User: The target is a DUF3224 domain-containing protein from Chloroflexota.

Target sequence: MSIHTKSDFKISSWDQRPYDEPKEGPKLLQTDVKRSFQGDIEAESIAVLLMCQADDGSAGYVATEKVVGRIGSRSGSFVIQHGGAVASGNVTDSFGYVVPGSGTDELQGLRGHCVWHHDEHEATFTLDYDIE

Starting binder: EEEEIGLKPKSIEYKRGIVRVYLEFKSYKEVLRAARKLLKGAEKVTIMPASDWTLVSAEKNGKEYSLMYSWNLIVLTAPPELKDDLLEIIKEAN

The two are predicted to dock like this:
């Protein structure tokens, strides 16, 4: 049985650097990100993003993000992996999940899938999870 | 608090051989307005709109920089020798 959560998020640090910048062709970047969450999840996170920016504006990224705090009344930490692509200005192939076995303390056994959203009204993170 | 005096850096960081200029905002409307001003006159603009942030790569006067914006934050990023160029972009956006 899956439990739905919704939290607001904010980025507090964006530490971007290229690691491959050919004269022509795609650029590769690594970005260290820090985030905070408020809502059903009360936590802070650190992430490493690996990004590819193509010459034509197409792009993609993957991330590994460690979240430390609580989901509801359960305290601990867990790791999510998420990513997506952009082609012709449209987001495609987005994904997000809890890395199995990554939960600690009261979050041991955490599994689930997650989605990021932001628009002119809100920036939210949803996680649908189980504890096994 | 009103944004009467325009855009000003919250902080400037040097990490991993890169300079980063942080601008904080109270609303996404203010972020979007500021991003438009900061990108005014920019060339070779490419946009990577993720679901949780947007990354823009751009050039001004032949010098490359990037601009990330999210709900509350804009971060300008460039090689460290371009710190003053980033500050000029911010000044001109006021």
């Amino acid at each position: 049985m899956s439990i739905h959560t919704k939290s607001d998020f904010k980025i507090s640090s964006w530490d971007q650097r290229p690691y491959d910048e050919p004269k022509e062709g795609p650029k590769l970047l690594q970005t260290d990100v820090k985030r905070s969450f408020q809502g059903d999840i009360e936590a802070e996170s650190i992430a490493v993003l690996l990004m590819c920016q193509a010459d034509d504006g197409s792009a993609g990224y993957v991330a590994t993000e460690k979240v430390v705090g609580r989901i509801g009344s359960r305290s601990g930490s867990f790791v999510i992996q998420h990513g997506g692509a952009v082609a012709s200005g449209n987001v495609t192939d987005s994904f997000g999940y809890v890395v199995p076995g990554s939960g600690t303390d009261e979050l041991q056994g955490l599994r689930g899938h997650c989605v990021w959203h932001h628009d002119e009204h809100e920036a939210t993170f949803t996680l649908d999870y189980d504890i096994e | 608090e009103e944004e009467e005096i325009g855009l000003k850096p919250k902080s400037i960081e040097y990490k991993r051989g890169i300079v980063r200029v942080y601008l904080e905002f109270k609303s996404y409307k203010e972020v979007l307005r500021a991003a438009r001003k900061l990108l005014k006159g920019a060339e070779k603009v490419t946009i990577m709109p993720a679901s949780d942030w947007t990354l823009v790569s751009a050039e001004k006067n032949g010098k490359e920089y990037s601009l990330m914006y999210s709900w509350n934050l804009i971060v300008l990023t460039a090689p460290p020798e371009l710190k003053d160029d980033l500050l000029e972009i911010i000044k001109e956006a006021n």

Advisor: Every structure and binding effect discussed here is a computer prediction, not a measurement.

User: The first trial is E30Q, at a position in the binder's first helix with no steady target contact. Can it be regarded as beneficial?

Advisor: No, it is predicted to be inconsequential. Gln30 makes no steady contact either, so the lost charge probably matters little to the target. The starting design stays.

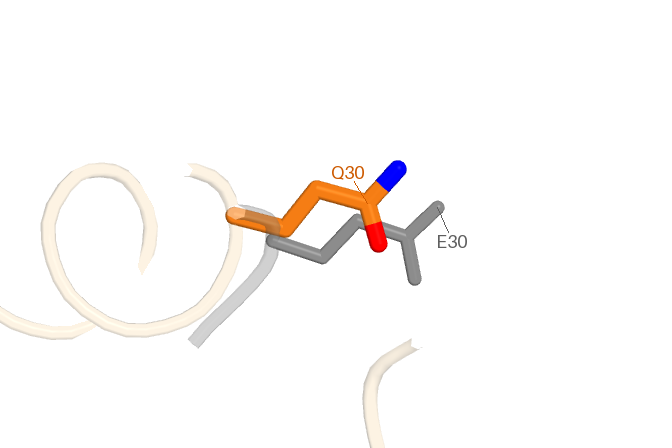
E30Q, with the old side chain gray and the new one orange; target residues, blue in other close-ups, are too distant to appear. Throughout, dashed lines are the polar contacts of just the one model drawn; the discussion ignores those that don't recur across predictions.

User: Binder loop residue Arg16 forms salt bridges with target Asp15 and Asp32 and rests against Arg17. Binder Leu55, on strand 4, touches target Gln16 and Met51. Give me a call on R16S+L55F: keep, cut, or indifferent?

Advisor: Cut; predicted binding worsens. Ser16 still touches target Arg17 but loses both bridges, while Phe55 adds target Trp14, Leu29 and Gln53 to its contacts. Either the lost charge pairs or the bulkier ring could be responsible.

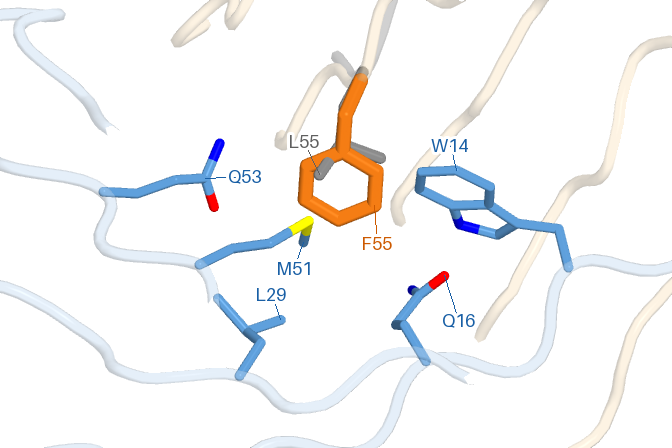
L55F with target Trp14, Gln16, Leu29, Met51 and Gln53.

User: Binder Glu64, on strand 5, pairs with target Lys27 near the like-charged Glu21. Binder Val75, on strand 6, touches target Trp14. Categorise E64D+V75M: affinity-enhancing, affinity-reducing, or affinity-neutral.

Advisor: Strongly affinity-reducing, by prediction. The shorter Asp64 loses the salt bridge, and Met75 still meets target Trp14. Binder Tyr22 and Leu55 also lose some packing, which may mean the longer methionine disturbs the fit, but neither mutation is isolated.

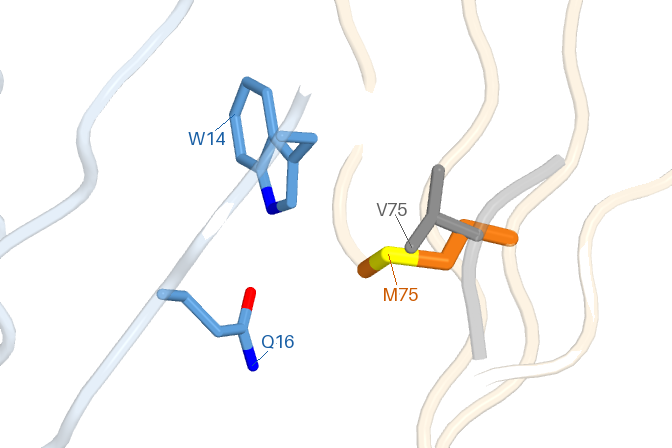
V75M beside target Trp14 and Gln16.

User: Binder Leu55 lies against target Gln16 and Met51, and binder Leu73, on strand 6, against target Ile11. Would L55N+L73D make the binder better?

Advisor: Probably not; it looks far worse in the predictions, which cannot place the binder reliably. Both leucines become polar, and burying a charge against target Ile11 would plausibly be costly.

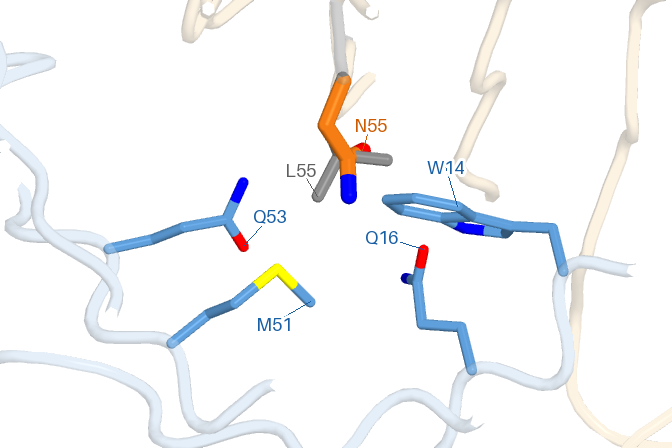
L55N laid onto the earlier design's pose, with target Trp14, Gln16, Met51 and Gln53.

User: R16Q alone replaces the binder arginine that bridges to target Asp15 and Asp32. Would it disrupt binding?

Advisor: No, predicted binding looks undisturbed. Binder Gln16 only grazes target Arg17, so relief from that residue's positive charge may offset the lost bridges. This casts suspicion on L55F in the earlier pair, although serine need not behave like glutamine. Arg16 stays.

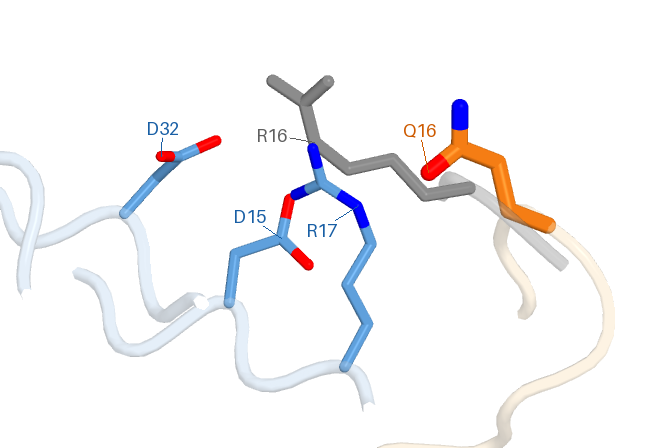
R16Q with target Asp15, Arg17 and Asp32.

User: Binder Arg20, on strand 2, forms a salt bridge with target Asp15 and a hydrogen bond to the backbone of target Gln16. Binder loop residue Ser70 touches target Ile11. Can R20K+S70P be regarded as beneficial?

Advisor: No, it is predicted to be highly detrimental, and no dependable bound arrangement emerges. Lysine keeps the charge but offers fewer hydrogen bonds, while proline constrains the loop's backbone. Either could spoil the fit.

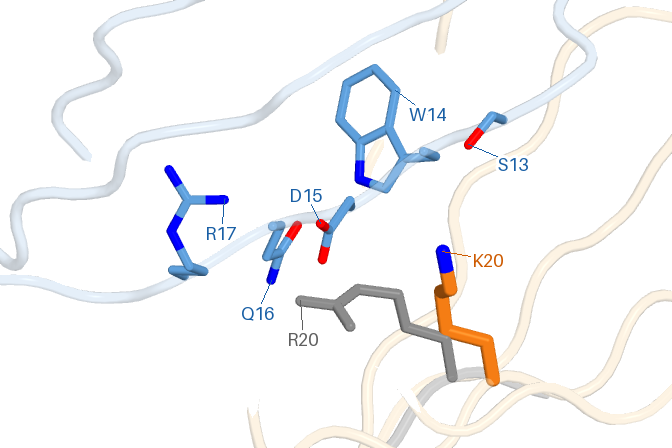
R20K beside the target stretch from Ser13 to Arg17.

User: R16I+E64A replaces the binder side chains that pair with target Asp15, Asp32 and Lys27. Keep, cut, or indifferent?

Advisor: Cut; modelled binding worsens. Neither new residue holds a target contact, and binder Lys15 now sits near the like-charged target Arg17. Since glutamine is tolerated at position 16, the cost may come from isoleucine itself, from Ala64, or from losing both sets of bridges together.

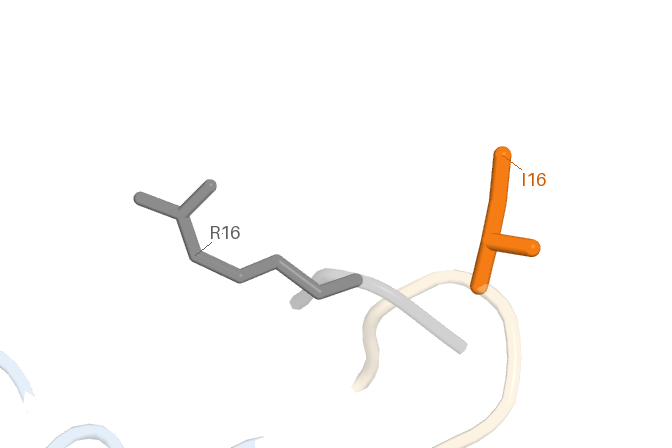
R16I, with the old binder laid onto the new pose and no target residue near enough to draw.

User: Binder loop residue Trp53 nestles among target Ile11, Trp14, Leu49, Met51 and Tyr61, and binder Leu73 also meets that Ile11. How would you categorise W53G+L73T?

Advisor: As strongly affinity-reducing in the predictions, with no trustworthy pose. Glycine cannot cover the hydrophobic patch as tryptophan does, which is a likely cause, though the smaller, more polar Thr73 may contribute.

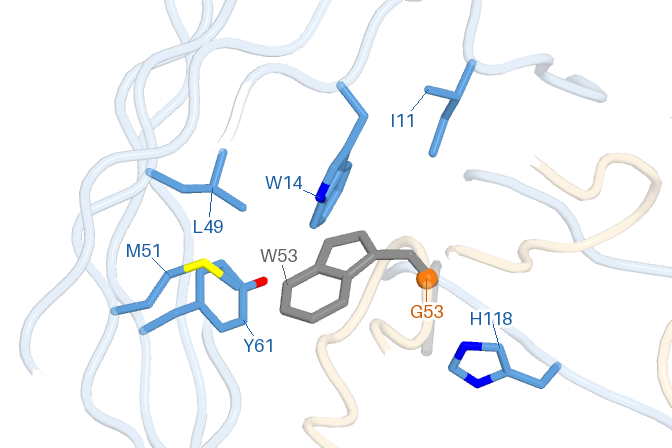
W53G with target Ile11, Trp14, Leu49, Met51 and Tyr61.

User: Binder loop residue Asn72 touches target Lys10 and hydrogen-bonds to the backbone of target Ile11. Would N72D make the binder better?

Advisor: Probably, yes; predicted binding improves. Asp72 trades the hydrogen bond for a salt bridge with target Lys10, which binder Trp71 now touches too. Adding a complementary charge with little change in shape probably suits this spot. N72D is carried forward in the best design so far.

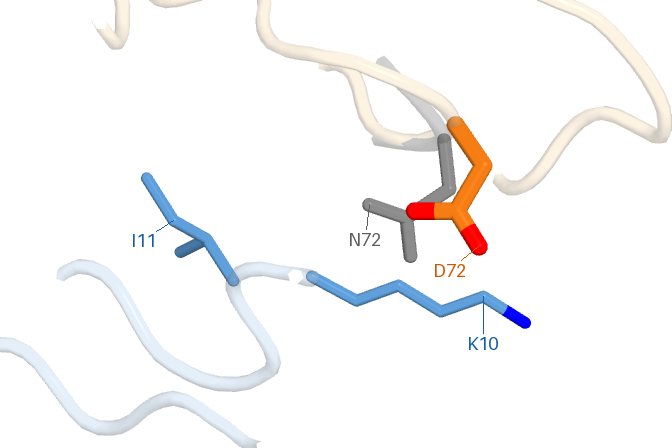
N72D beside target Lys10 and Ile11.

User: In that design, Thr46 on strand 3 rests against target Gly57. Would T46H disrupt binding?

Advisor: No, computed binding looks undisturbed. His46 touches the same glycine and finds no further partner, which may be why little changes. The mutation is not kept.

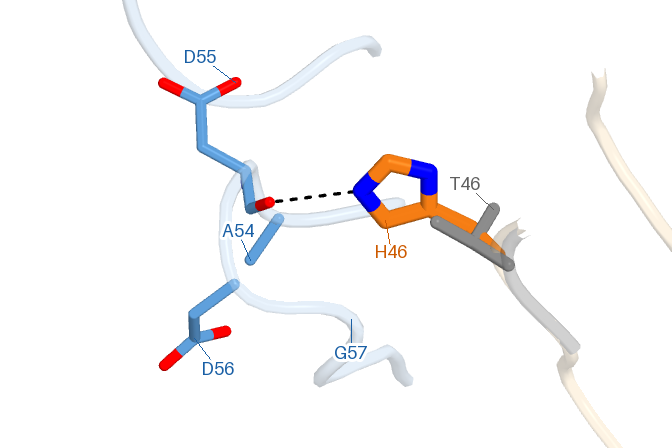
T46H with target Ala54, Asp55, Asp56 and Gly57.

User: Binder Pro49, on strand 3, touches target Val86, and binder Leu55 meets target Gln16 and Met51. Can P49W+L55Y be regarded as beneficial?

Advisor: No, it is predicted to be very detrimental. Trp49 contacts target Gly89 instead of Val86. Tyr55 spreads onto target Trp14, Leu29 and Gln53 and hydrogen-bonds to Gln16, while binder Ser57 loses its bond to target Gln53. Both aromatics tried at position 55 add contacts in poorer designs, suggesting crowding, but each comes with a second mutation.

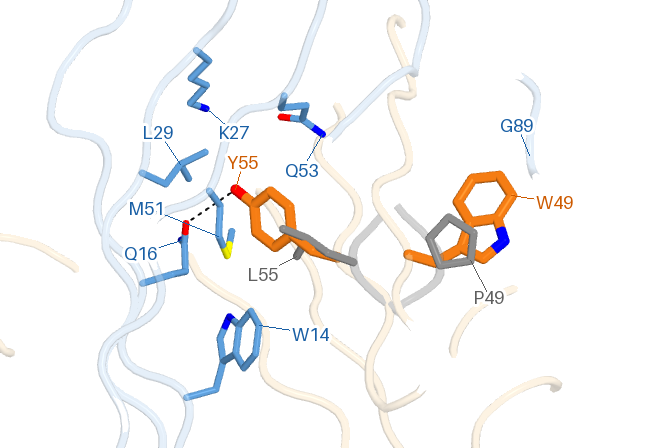
P49W+L55Y with target Trp14, Gln16, Leu29, Met51, Gln53 and Gly89.

User: Binder Met48, on strand 3, touches target Ala59. What is your call on M48F?

Advisor: Indifferent; predicted binding is flat. Phe48 reaches target Ala59, Gly60, Tyr61 and Val86, yet the wider contact brings no gain. This surface seems to accept either hydrophobic side chain, and Met48 stays.

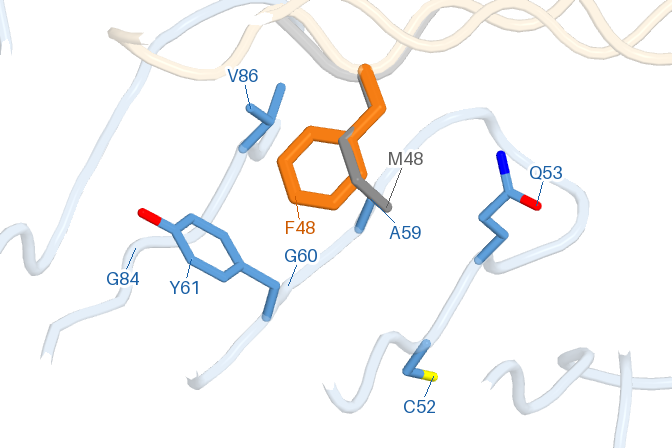
M48F with target Ala59, Gly60, Tyr61 and Val86.

User: Binder loop residue Trp71 lies against target Lys10, His121, Glu122 and Ala123. Categorise W71G.

Advisor: Affinity-neutral, as modelled. The ring's contacts disappear, as does binder Asp72's salt bridge. However, Gly71 hydrogen-bonds through its backbone to target His118, and binder Leu55 and Met68 gain contacts with target Trp14 and Ile11, respectively. These changes may balance out. Trp71 stays.

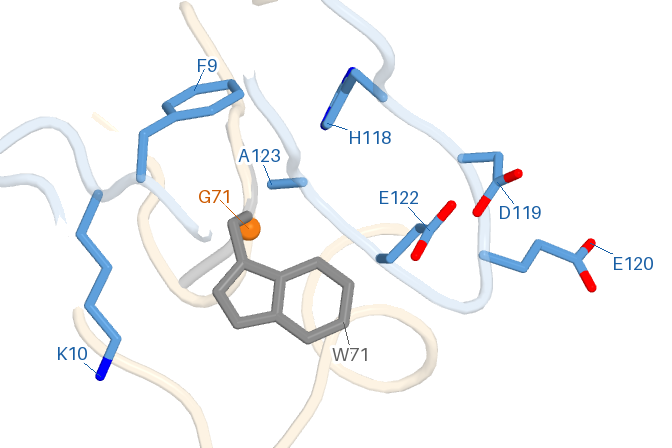
W71G with target Lys10, His118, Glu122 and Ala123.

User: I18L+W71K replaces that same tryptophan along with binder Ile18, on strand 2, which only brushes target Gln16, Arg17 and Pro18. Would it make the binder better?

Advisor: Probably not; it looks unchanged in the predictions and is set aside. Leu18 settles against target Arg17, while Lys71 touches target Ala123 and makes the backbone bond to target His118. Position 71 appears to tolerate very different side chains.

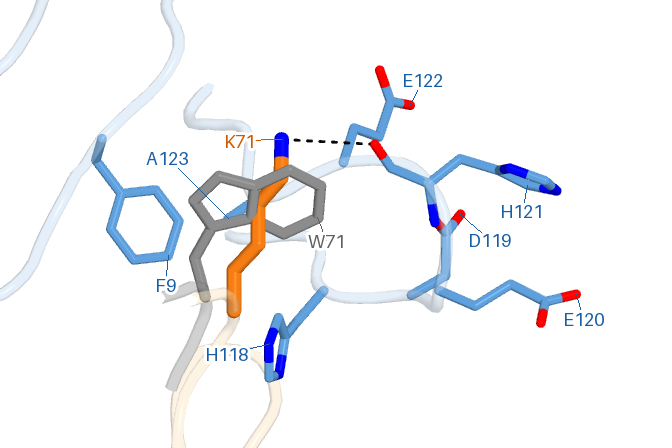
W71K with target Phe9 and the stretch from His118 to Ala123.

User: On binder strand 3, Lys44 has no steady target contact and Thr46 touches target Gly57. Would K44I+T46H disrupt binding?

Advisor: No, it is predicted to enhance binding. His46 now touches target Gln53 and Gly57 and hydrogen-bonds to the backbones of target Ala54 and Ser58. The gain comes despite lost contacts, including binder Glu64's salt bridge.

T46H alone is neutral, so Ile44 appears to matter, although it has no steady contact to explain why. Isoleucine favors strands and might help position the histidine. Both mutations join N72D in the best design so far.

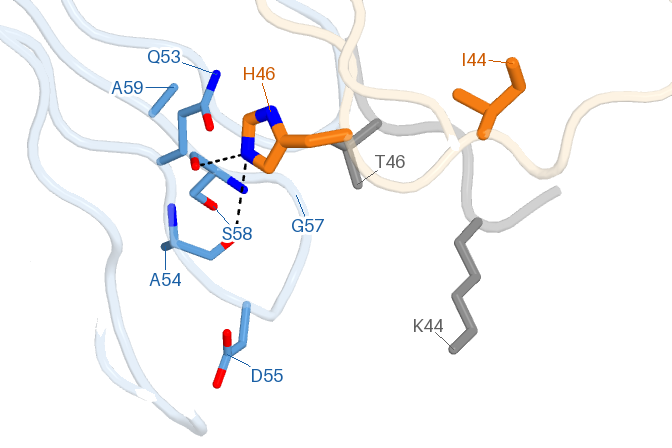
K44I+T46H with target Gln53, Ala54, Gly57 and Ser58.

User: Binder Met48 now touches target Met51, Ala59, Gly60 and Tyr61. Can M48F be regarded as beneficial in this setting?

Advisor: No, it is again predicted to be inconsequential. Phe48 gives up target Met51 and picks up Val86, plausibly an even hydrophobic exchange. Met48 remains.

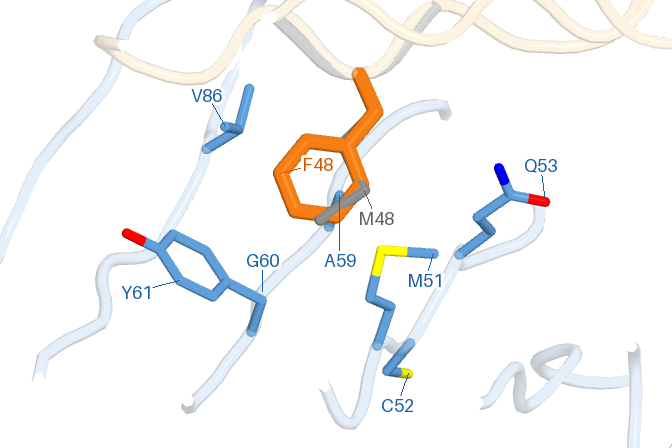
M48F with target Met51, Ala59, Gly60, Tyr61 and Val86.

User: Binder Arg20 pairs with target Asp15, and binder His46 bonds to the target backbone at Ala54 and Ser58. Give me a call on R20Q+H46T.

Advisor: Cut; predicted binding worsens sharply. Gln20 bonds to the backbone of target Trp14 but loses the salt bridge, and Thr46 only skims the target. Binder Arg16 also loses its bridge to target Asp32. Weakening two polar attachments probably explains the drop, though their shares cannot be separated.

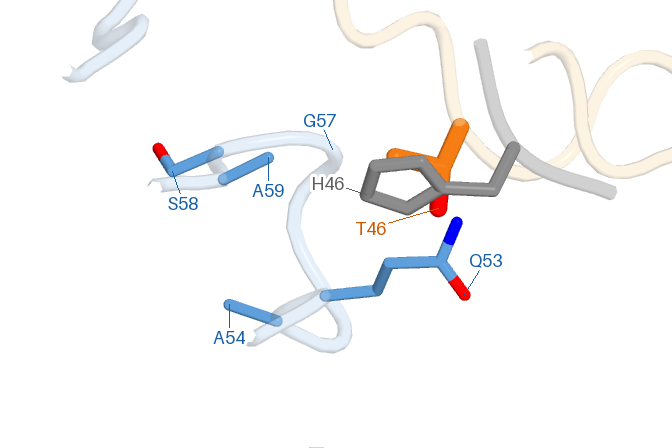
H46T with target Gln53, Ala54, Gly57, Ser58 and Ala59.

User: Binder Ser70 and Leu73 both rest against target Ile11. Categorise S70Q+L73I.

Advisor: Affinity-reducing, by prediction. Gln70 touches target Phe9 and Ile11 and bonds to the latter's backbone, but Ile73 hardly reaches that isoleucine. Branching closer to the backbone may loosen the packing at position 73, or glutamine may be too large for the loop.

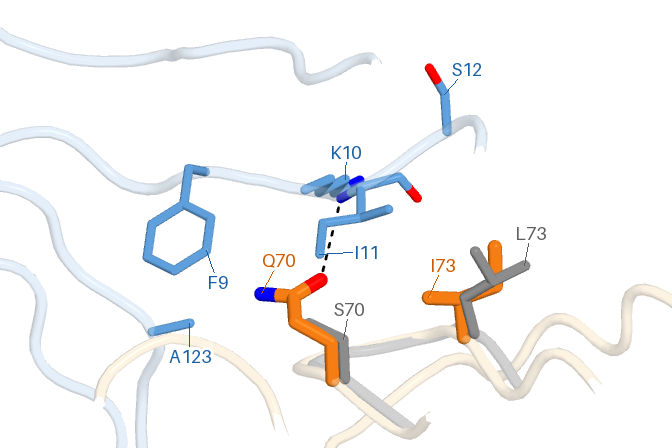
S70Q+L73I with target Phe9, Lys10, Ile11, Ser12 and Ala123.

User: Binder loop residue Ser51 touches target Trp116 and shares a backbone-to-backbone hydrogen bond with target His118. Binder Met68, on strand 5, meets target Trp14. Would S51F+M68F make the binder better?

Advisor: Probably not; predicted binding looks worse. Phe51 contacts target Val91, Ser94 and Trp116 but loses the backbone bond. Phe68 touches target Ile11 and Trp14, while binder Leu55 loses contact with that tryptophan. Either ring may displace interactions that fit better.

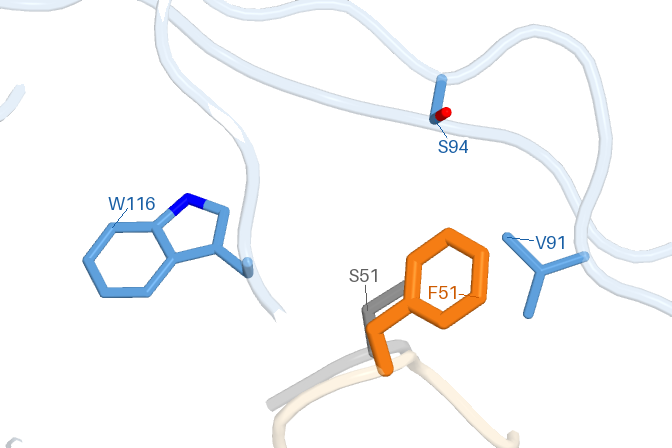
S51F with target Val91, Ser94 and Trp116.

User: Which design is best overall?

Advisor: The one carrying K44I+T46H+N72D, which has a confidently modelled interface and is predicted to bind better than the start.

Final binder: EEEEIGLKPKSIEYKRGIVRVYLEFKSYKEVLRAARKLLKGAEIVHIMPASDWTLVSAEKNGKEYSLMYSWDLIVLTAPPELKDDLLEIIKEAN

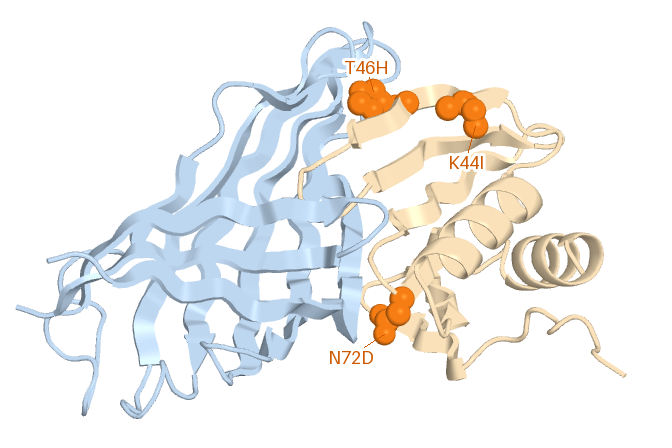
The whole final complex, with the target pale blue, the binder pale orange and the side chains of K44I+T46H+N72D as orange spheres.

User: What does this target want from a binder?

Advisor: The predictions favor a hydrophobic center, with binder Trp53 on the target patch of Ile11, Trp14, Leu49, Met51 and Tyr61. Around it, the binder's aliphatic Leu55, Met68, Leu73 and Val75 cover target Trp14 and Ile11. The evidence for these positions comes from paired mutations, so their individual importance is inferred.

At the edges, the favored binder has an acid at position 72 facing target Lys10, arginine at 20 facing target Asp15, and histidine at 46, accompanied by Ile44, bonding to the target backbone. Binder positions 30 and 71 tolerate the changes tried, 48 accepts methionine or phenylalanine, and 16 accepts glutamine.

The predictions argue against combinations that remove Trp53, make Leu55 or Leu73 polar, replace Arg20 or Ser70, or shorten Glu64. They also disfavor the pairs that put aromatic rings at binder positions 49, 51, 55 or 68, where touching more of the target does not bring better predicted binding.